Designing a minibinder around an acidic loop on a DUF4274 protein

One aspartate gives this binding site its character. It sits in a loop of the target, a DUF4274 domain-containing protein from an unclassified Bacillus, and three residues of the starting binder reach for it at once. No one has measured how tightly any of these proteins bind: the structures and the outcomes below are all computed.

The target sequence: MDKSEVSLLKHFLYDDEKDKAKQYLTKTTDSLFLHYFAMNYNWDQGFDLPSVILENKACDFGTGLCMFHSSDGIRLLISPEEVSQSSLEGWKVFVNKVAQKLIDEGFVLKNISYEPDITKVQRYKLRKSKIPDILIEPSPGERVQVLMI

The starting binder, a minibinder of 66 residues: MSEEILRDLEKILRSVIRRYPNLTEDQAVRAAAGQSAKVKLKFGVELDPDEVERALRRMWRRIARE

Predicted complex (target, then binder):
Amino acid sequence: MDKSEVSLLKHFLYDDEKDKAKQYLTKTTDSLFLHYFAMNYNWDQGFDLPSVILENKACDFGTGLCMFHSSDGIRLLISPEEVSQSSLEGWKVFVNKVAQKLIDEGFVLKNISYEPDITKVQRYKLRKSKIPDILIEPSPGERVQVLMI
Amino acid sequence: MSEEILRDLEKILRSVIRRYPNLTEDQAVRAAAGQSAKVKLKFGVELDPDEVERALRRMWRRIARE
């Protein structure tokens, strides 16, 4: 990413410009921008912007996987009743939506590799519990430059 | 803040440092704080963002000395 794109990313992440961020995230065709936004997103800010990213056709499979794990989607797999009984409607809706899109392979693009942040022991147990590999294995594509801002 | 909450925050921070070993203190703390929602969801509690940040900075500095 160039300096102007990094500055714009910081602005949308940190400067309380949610409406402008939403407009940009809706219109952009830049998969890498969407991915870096998701990587640096503070989930205390809710699920509206992540949902916009998820619905964008430029959203890569790896970006969806990143958002699934970053939003604590693994709880849907381990304790589905906790999710269904949660009063956090935004979280419940988002986690189920992104999980379903990943399982259905509903992403057009698979160019950005994301490695789920889980241990080898955790991955082994999930496989034994019939969790789909697609949710817990590294996604296809190339690893991107680390850009934590 | 309880010992279990602090332990889970440290797990998040150590994971961030492991995945991105060249981050500055500010970058690592910000990334871990952004993931603190996982702890709030697990324990069903609200967390003071300033307290979370302070705890993460103490943890980062301790880990950096290891």

That aspartate is the target's D117. On the binder's first helix, S15 hydrogen-bonds to it, while R18 and R19 form salt bridges with it. Next comes a loop, where the binder's Y20 and L23 lie against the target's V146 and M148. The second helix crosses the rest of the site. Its R30 meets the target's Y14 and I149, A37 sits against W43, K40 pairs with D44, and L41 rests on L88 and W91. The site therefore mixes an acidic patch with greasy and aromatic surfaces.

Does the binder need both arginines beside D117, and what if a small helix residue shrinks too, as in R19Q + A31G? Predicted binding is about the same, so the starting design remains the working design. R19 makes a salt bridge with D117 and its side chain hydrogen-bonds to the backbone of E115. Q19 gives up both, but hydrogen-bonds to Y114 and still touches D117. Position 31 has only a slight contact with M148 before and after. The new polar contact may offset the lost charge, though the pair can't be separated here.

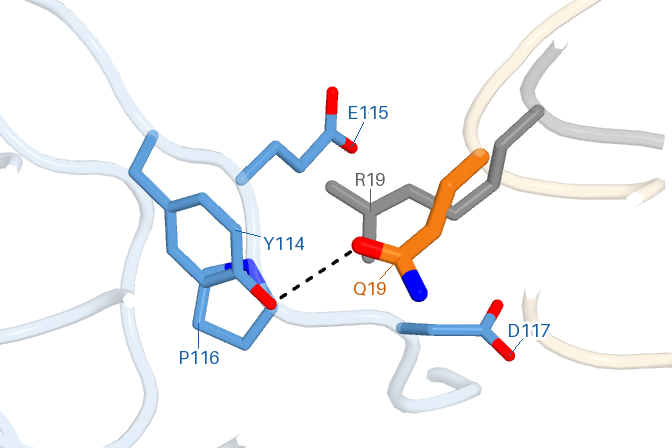
Close-up of R19Q near the target's Y114, E115, P116 and D117, with the old side chain gray, the new one orange and the target's residues blue. Here and below, any dashes link polar atoms that lie close in one sampled model; only those that persist from model to model count as bonds in the text.

What do two conservative swaps do, D8E on the first helix and L41I on the second? D8E + L41I is predicted to improve binding, plainly, and becomes the working design. The contacts don't explain why. Position 8 has no steady contact with the target in either version. I41 still lies on the target's L88 and W91, as L41 did, but the backbone hydrogen bond from position 41 to R75 is gone. The credit belongs to the pair.

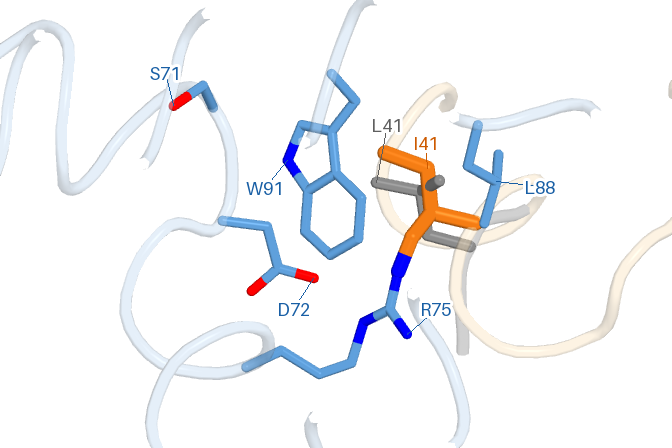
Close-up of L41I near the target's S71, D72, R75, L88 and W91.

Can both arginines facing D117 be replaced by uncharged side chains, R18S + R19Q? The variant is predicted to impair binding severely, and the working design stays. Before the change, R18 and R19 each form a salt bridge with D117, and R19 also holds the backbone of E115. Afterward, the model can't place the binder reliably, so there are no new contacts to interpret. A likely reason is that no positive charge is left at these two positions to answer the aspartate.

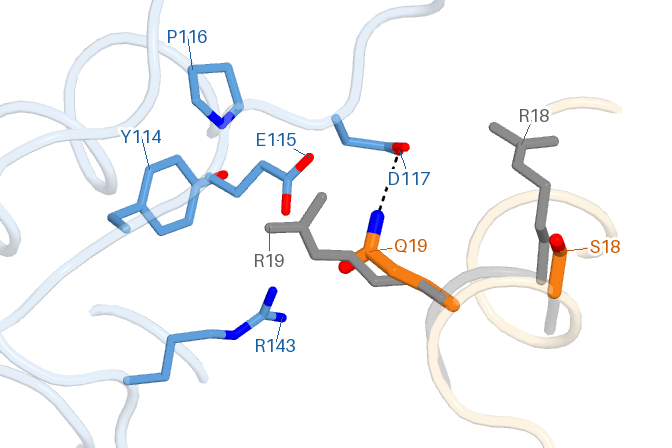
Close-up of R18S and R19Q near the target's Y114, E115, P116, D117 and R143.

How much does the loop leucine matter, if L23T makes it smaller and more polar? Predicted binding is weaker, a plain loss, and the mutation is not kept. L23 rests on the target's M148, one hydrophobic side chain against another. With T23 the placement becomes too uncertain to read. Threonine probably offers M148 too little greasy surface.

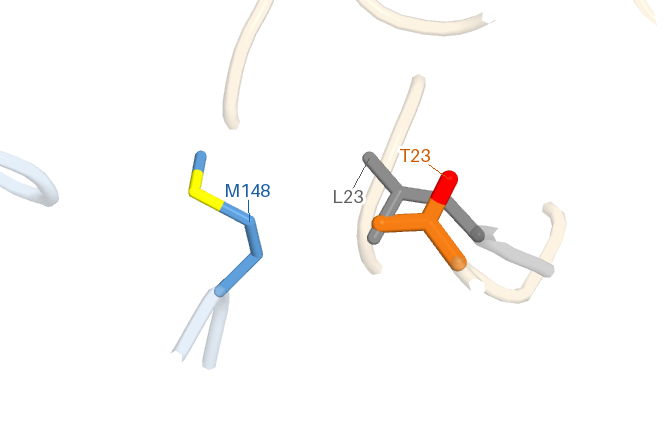
Close-up of L23T near the target's M148.

Would a different ring serve in the same loop, as in Y20H? This mutation is predicted to impair binding by a wide margin, so Y20 stays in the working design. Tyrosine covers the target's V146 and M148. Histidine is also aromatic, but it is smaller and more polar, which probably suits these two hydrophobic residues less well. The model gives no dependable position for H20.

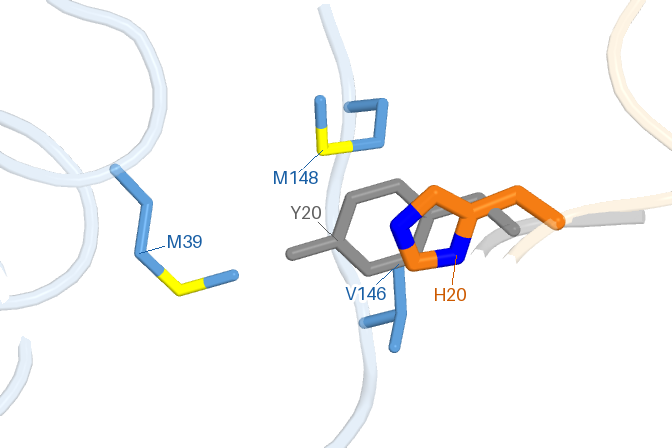
Close-up of Y20H near the target's M39, V146 and M148.

Could a compact hydrophobic residue replace the arginine on the second helix, R30V? Predicted binding is far weaker, and the working design is unchanged. R30 does two jobs: it lies against the target's Y14, and its side chain hydrogen-bonds to the backbone of I149. Valine can't make that hydrogen bond and is much shorter, which may be why the modelled complex loses its definition.

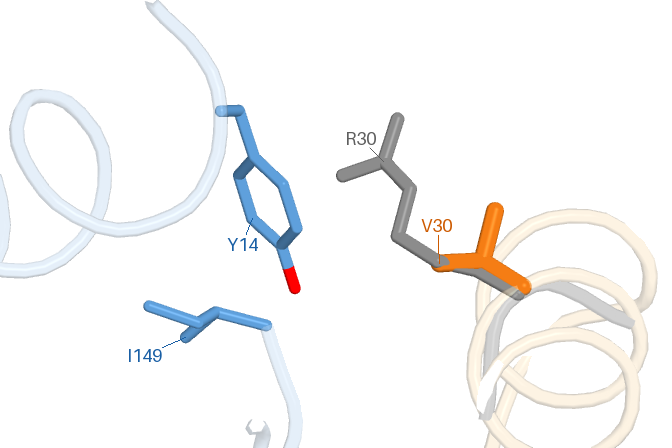
Close-up of R30V laid onto the earlier design's pose, near the target's Y14 and I149.

What if R19 becomes a short amide while a lysine on the second helix becomes arginine, R19N + K42R? The variant is predicted to be far worse at binding, and neither mutation is carried forward. R19 starts with its salt bridge to D117 and its hydrogen bond to the backbone of E115, while K42 only grazes the target's R75. Asparagine is uncharged and much shorter than arginine, so it may fall short of the loop. Still, K42R changes at the same time, and without a trustworthy placement the two effects can't be told apart.

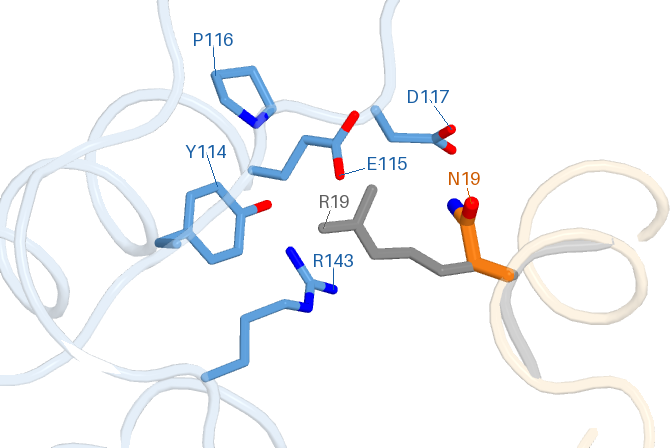
Close-up of R19N laid onto the earlier design's pose, near the target's Y114, E115, P116, D117 and R143.

Will the greasy patch under the second helix accept a negative charge, I41E? Predicted binding drops sharply, and I41 is retained. Isoleucine lies on the target's L88 and W91. Glutamate brings a charge to that hydrophobic surface, a poor match that probably accounts for the loss. The target's R75 is nearby, but its opposite charge evidently doesn't rescue the prediction.

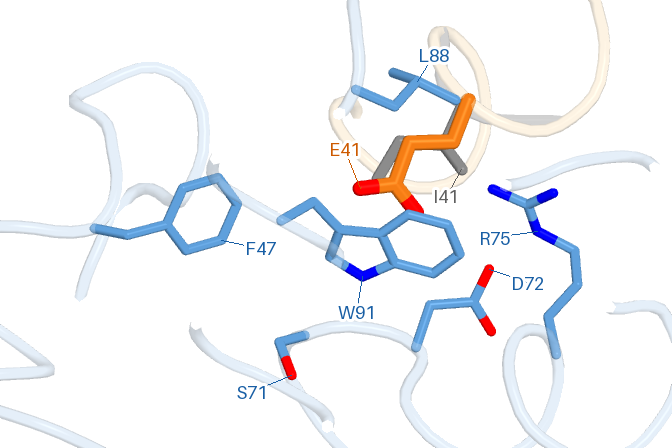
Close-up of I41E laid onto the earlier design's pose, near the target's F47, S71, D72, R75, L88 and W91.

If valine lacks the polarity that R30 provides, does glutamine supply enough of it, R30Q? It is again predicted to impair binding severely, and the working design keeps its arginine. Glutamine can hydrogen-bond, but it is shorter than arginine and has no charge. Both differences could weaken the link to Y14 and the backbone of I149, and the model doesn't settle on a binding position that would show which matters more.

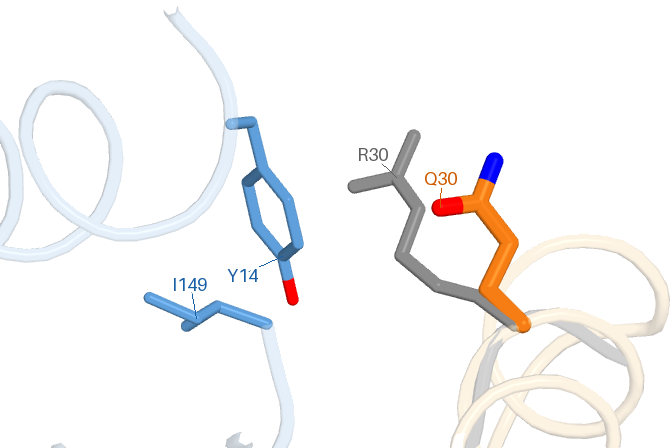
Close-up of R30Q laid onto the earlier design's pose, near the target's Y14 and I149.

And a longer hydrophobic side chain at the same place, R30L? Predicted binding is once more far weaker, so R30 remains. Leucine has more greasy surface than valine, yet it has neither a charge nor a way to hydrogen-bond to the backbone of I149. None of the three replacements combines arginine's length with its charge, and that may be what they have in common.

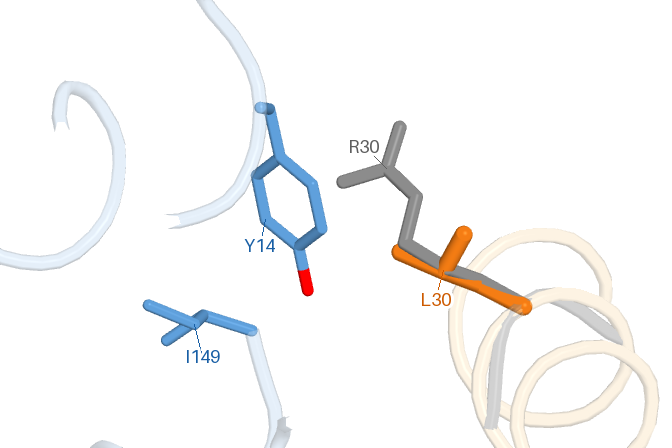
Close-up of R30L laid onto the earlier design's pose, near the target's Y14 and I149.

Is R18 needed when R19 is still in place, as in R18N? Predicted binding holds level, and the working design stays as it is. The salt bridge from R18 to D117 disappears, and N18 has no lasting contact with the target. R19 can still face the aspartate with a positive charge, which may be why the loss costs so little.

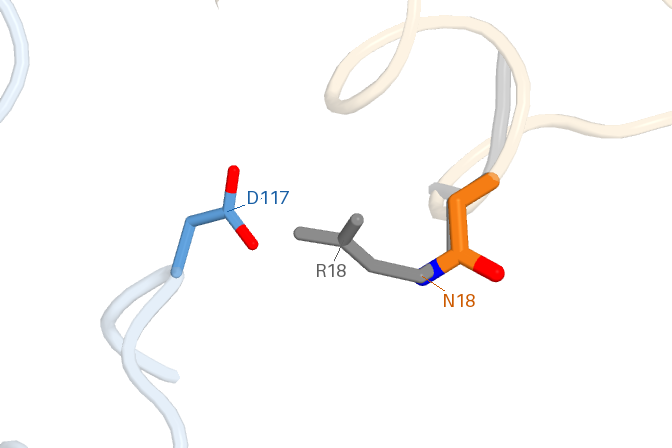
Close-up of R18N near the target's D117.

What does a larger hydrophobic side chain do opposite the target's tryptophan, A37I? It is predicted to improve binding by a large margin, and the variant becomes the working design. A37 touches only W43. I37 still touches W43 and also reaches F47, so it covers two aromatic residues instead of one. The added hydrophobic contact is a plausible source of the gain.

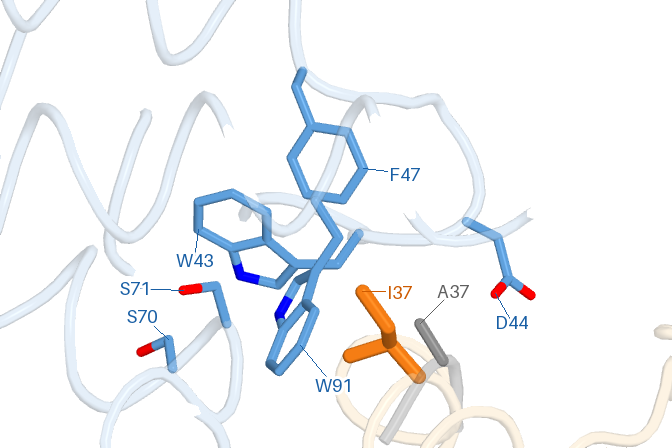
Close-up of A37I near the target's W43, D44, F47, S70, S71 and W91.

Can the second helix take two larger polar residues, G34Q + I41R? Predicted binding falls steeply, and both mutations are dropped. G34 shares a backbone-to-backbone hydrogen bond with the target's W43. Q34 loses it, and its side chain turns to N40 and N42 instead. R41 still lies on L88 and W91, I37 gains contact with S71, and the backbone of K38 bonds to R75. These gains don't make up the difference. The lost link to W43 may contribute, but the pair leaves each mutation's share unknown.

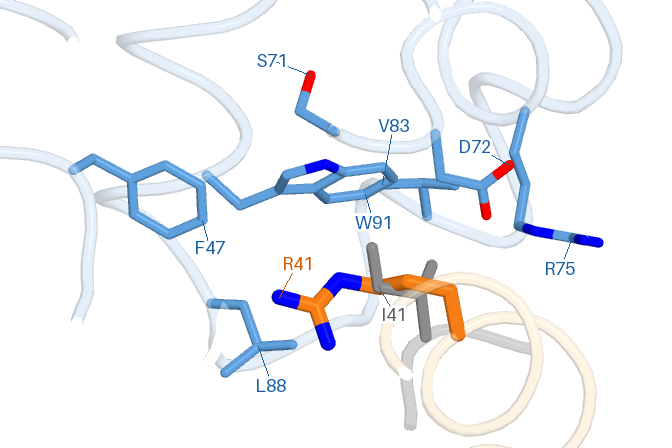
Close-up of I41R near the target's F47, S71, D72, R75, V83, L88 and W91.

How does R19Q fare by itself, now that I37 is present? Predicted binding is stronger, a plain gain, and this becomes the working design. The salt bridge from R19 to D117 is lost, but Q19 keeps the hydrogen bond to the backbone of E115, adds one to Y114 and still touches D117. Elsewhere, E8 now forms a salt bridge with the target's R75, R18 lies against D117, and Y20 reaches M39. Glutamine's polar side chain seems to suit this loop while R18 supplies the charge.

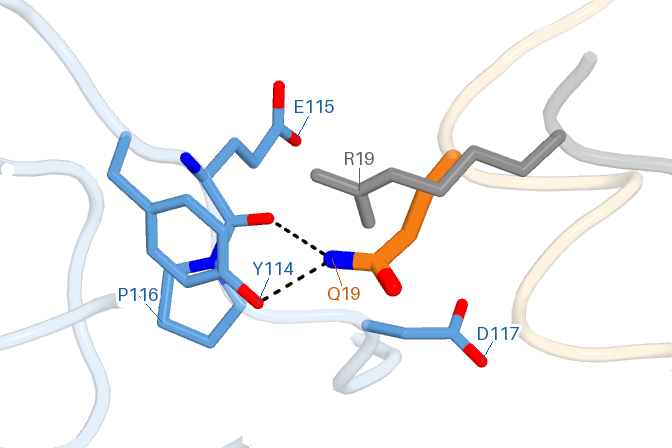
Close-up of R19Q near the target's Y114, E115, P116 and D117.

What if the remaining arginine turns acidic and the loop tyrosine becomes a flexible hydrophobic residue, R18D + Y20M? The variant is predicted to impair binding severely, and the working design stands. R18 had paired with D117, while Y20 covered M39, V146 and M148. D18 would set a negative charge near the target's own, a likely source of repulsion. Methionine's part can't be judged separately, and the modelled placement is too unsure to help.

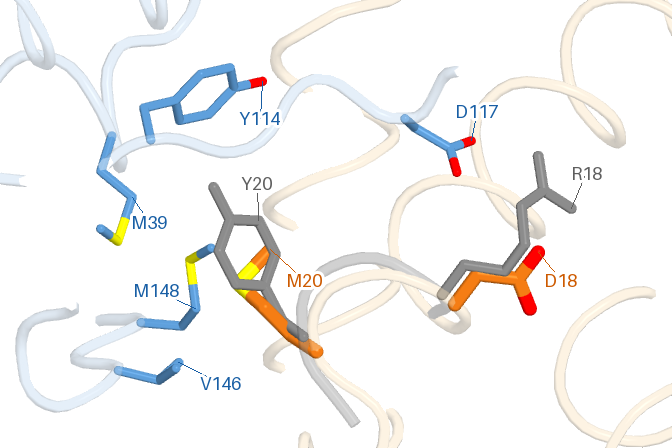
Close-up of R18D and Y20M laid onto the earlier design's pose, near the target's M39, Y114, D117, V146 and M148.

Can the small serine facing D117 grow into an amide, S15N? Predicted binding is much weaker, so S15 stays. The serine hydrogen-bonds to D117; N15 touches the aspartate without that bond. On the second helix, Q35 loses its contact with S70, and the backbone of K40 loses its hydrogen bond to S84. Asparagine is bulkier than serine, and the extra size may disturb the fit.

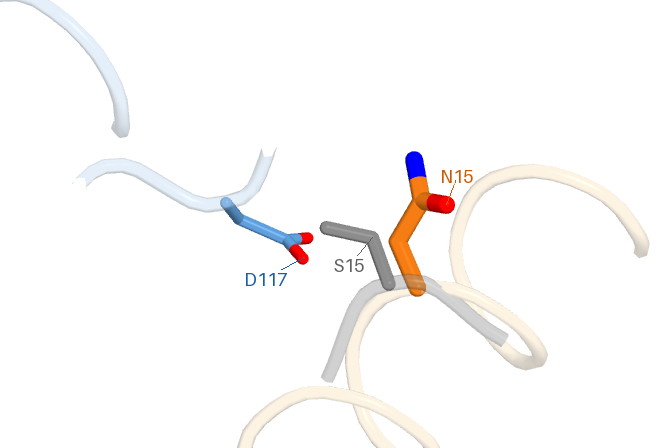
Close-up of S15N near the target's D117.

Would an aromatic residue at position 18 do, alongside a larger residue on the second helix, R18Y + S36M? Predicted binding is again far weaker, and the working design is left unchanged. Y18 has no stable contact with the target, so the salt bridge to D117 is gone. Q19 shifts its hydrogen bonding from Y114 and E115 to D117, E8 loses its salt bridge with R75, and I41 gains contact with R75. Position 36 only brushes D44 in both versions. Losing the last arginine near D117 may matter, but S36M can't be ruled out as a cause.

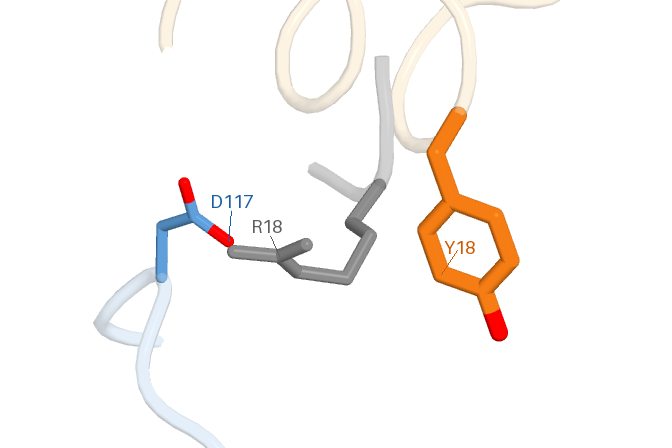
Close-up of R18Y near the target's D117.

The best design overall is therefore the start plus D8E, L41I, A37I and R19Q, and its predicted binding is far stronger than the starting design's.

The final binder sequence: MSEEILRELEKILRSVIRQYPNLTEDQAVRAAAGQSIKVKIKFGVELDPDEVERALRRMWRRIARE

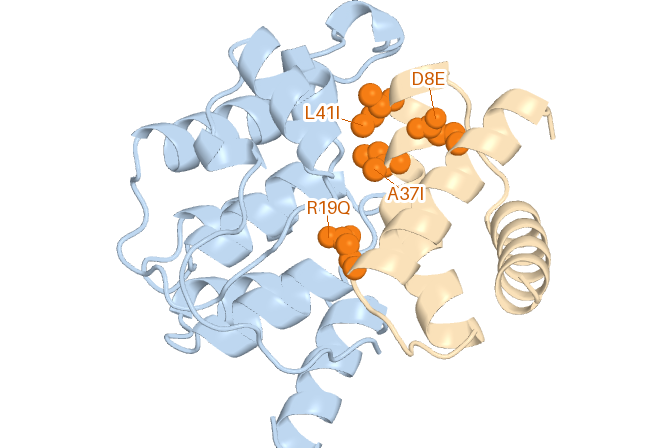
The whole final complex, with the target pale blue, the binder pale orange and the side chains that differ from the start shown as orange spheres.

What does this target want from a binder? Around D117, the predictions favor a small hydrogen-bonding serine at position 15 and at least one arginine across positions 18 and 19. R18 can be spared while R19 remains, and glutamine works at 19 while R18 remains. Removing both charges is predicted to be costly, and an acidic residue at 18 looks unwise, although it was tried only alongside Y20M.

In the loop, the predictions favor tyrosine at 20 and leucine at 23, facing the target's hydrophobic V146 and M148. Smaller, more polar replacements are best avoided there. Position 30 calls for arginine, which serves both Y14 and the backbone of I149; valine, leucine and glutamine all fall far short.

Along the rest of the second helix, a branched hydrophobic residue at 37 suits W43 and F47, and another at 41 suits L88 and W91. Glutamate at 41 is predicted to be harmful. Arginine at 41 and glutamine in place of G34 were tried only together, so the caution about each is weaker, but keeping the glycine preserves its backbone link to W43.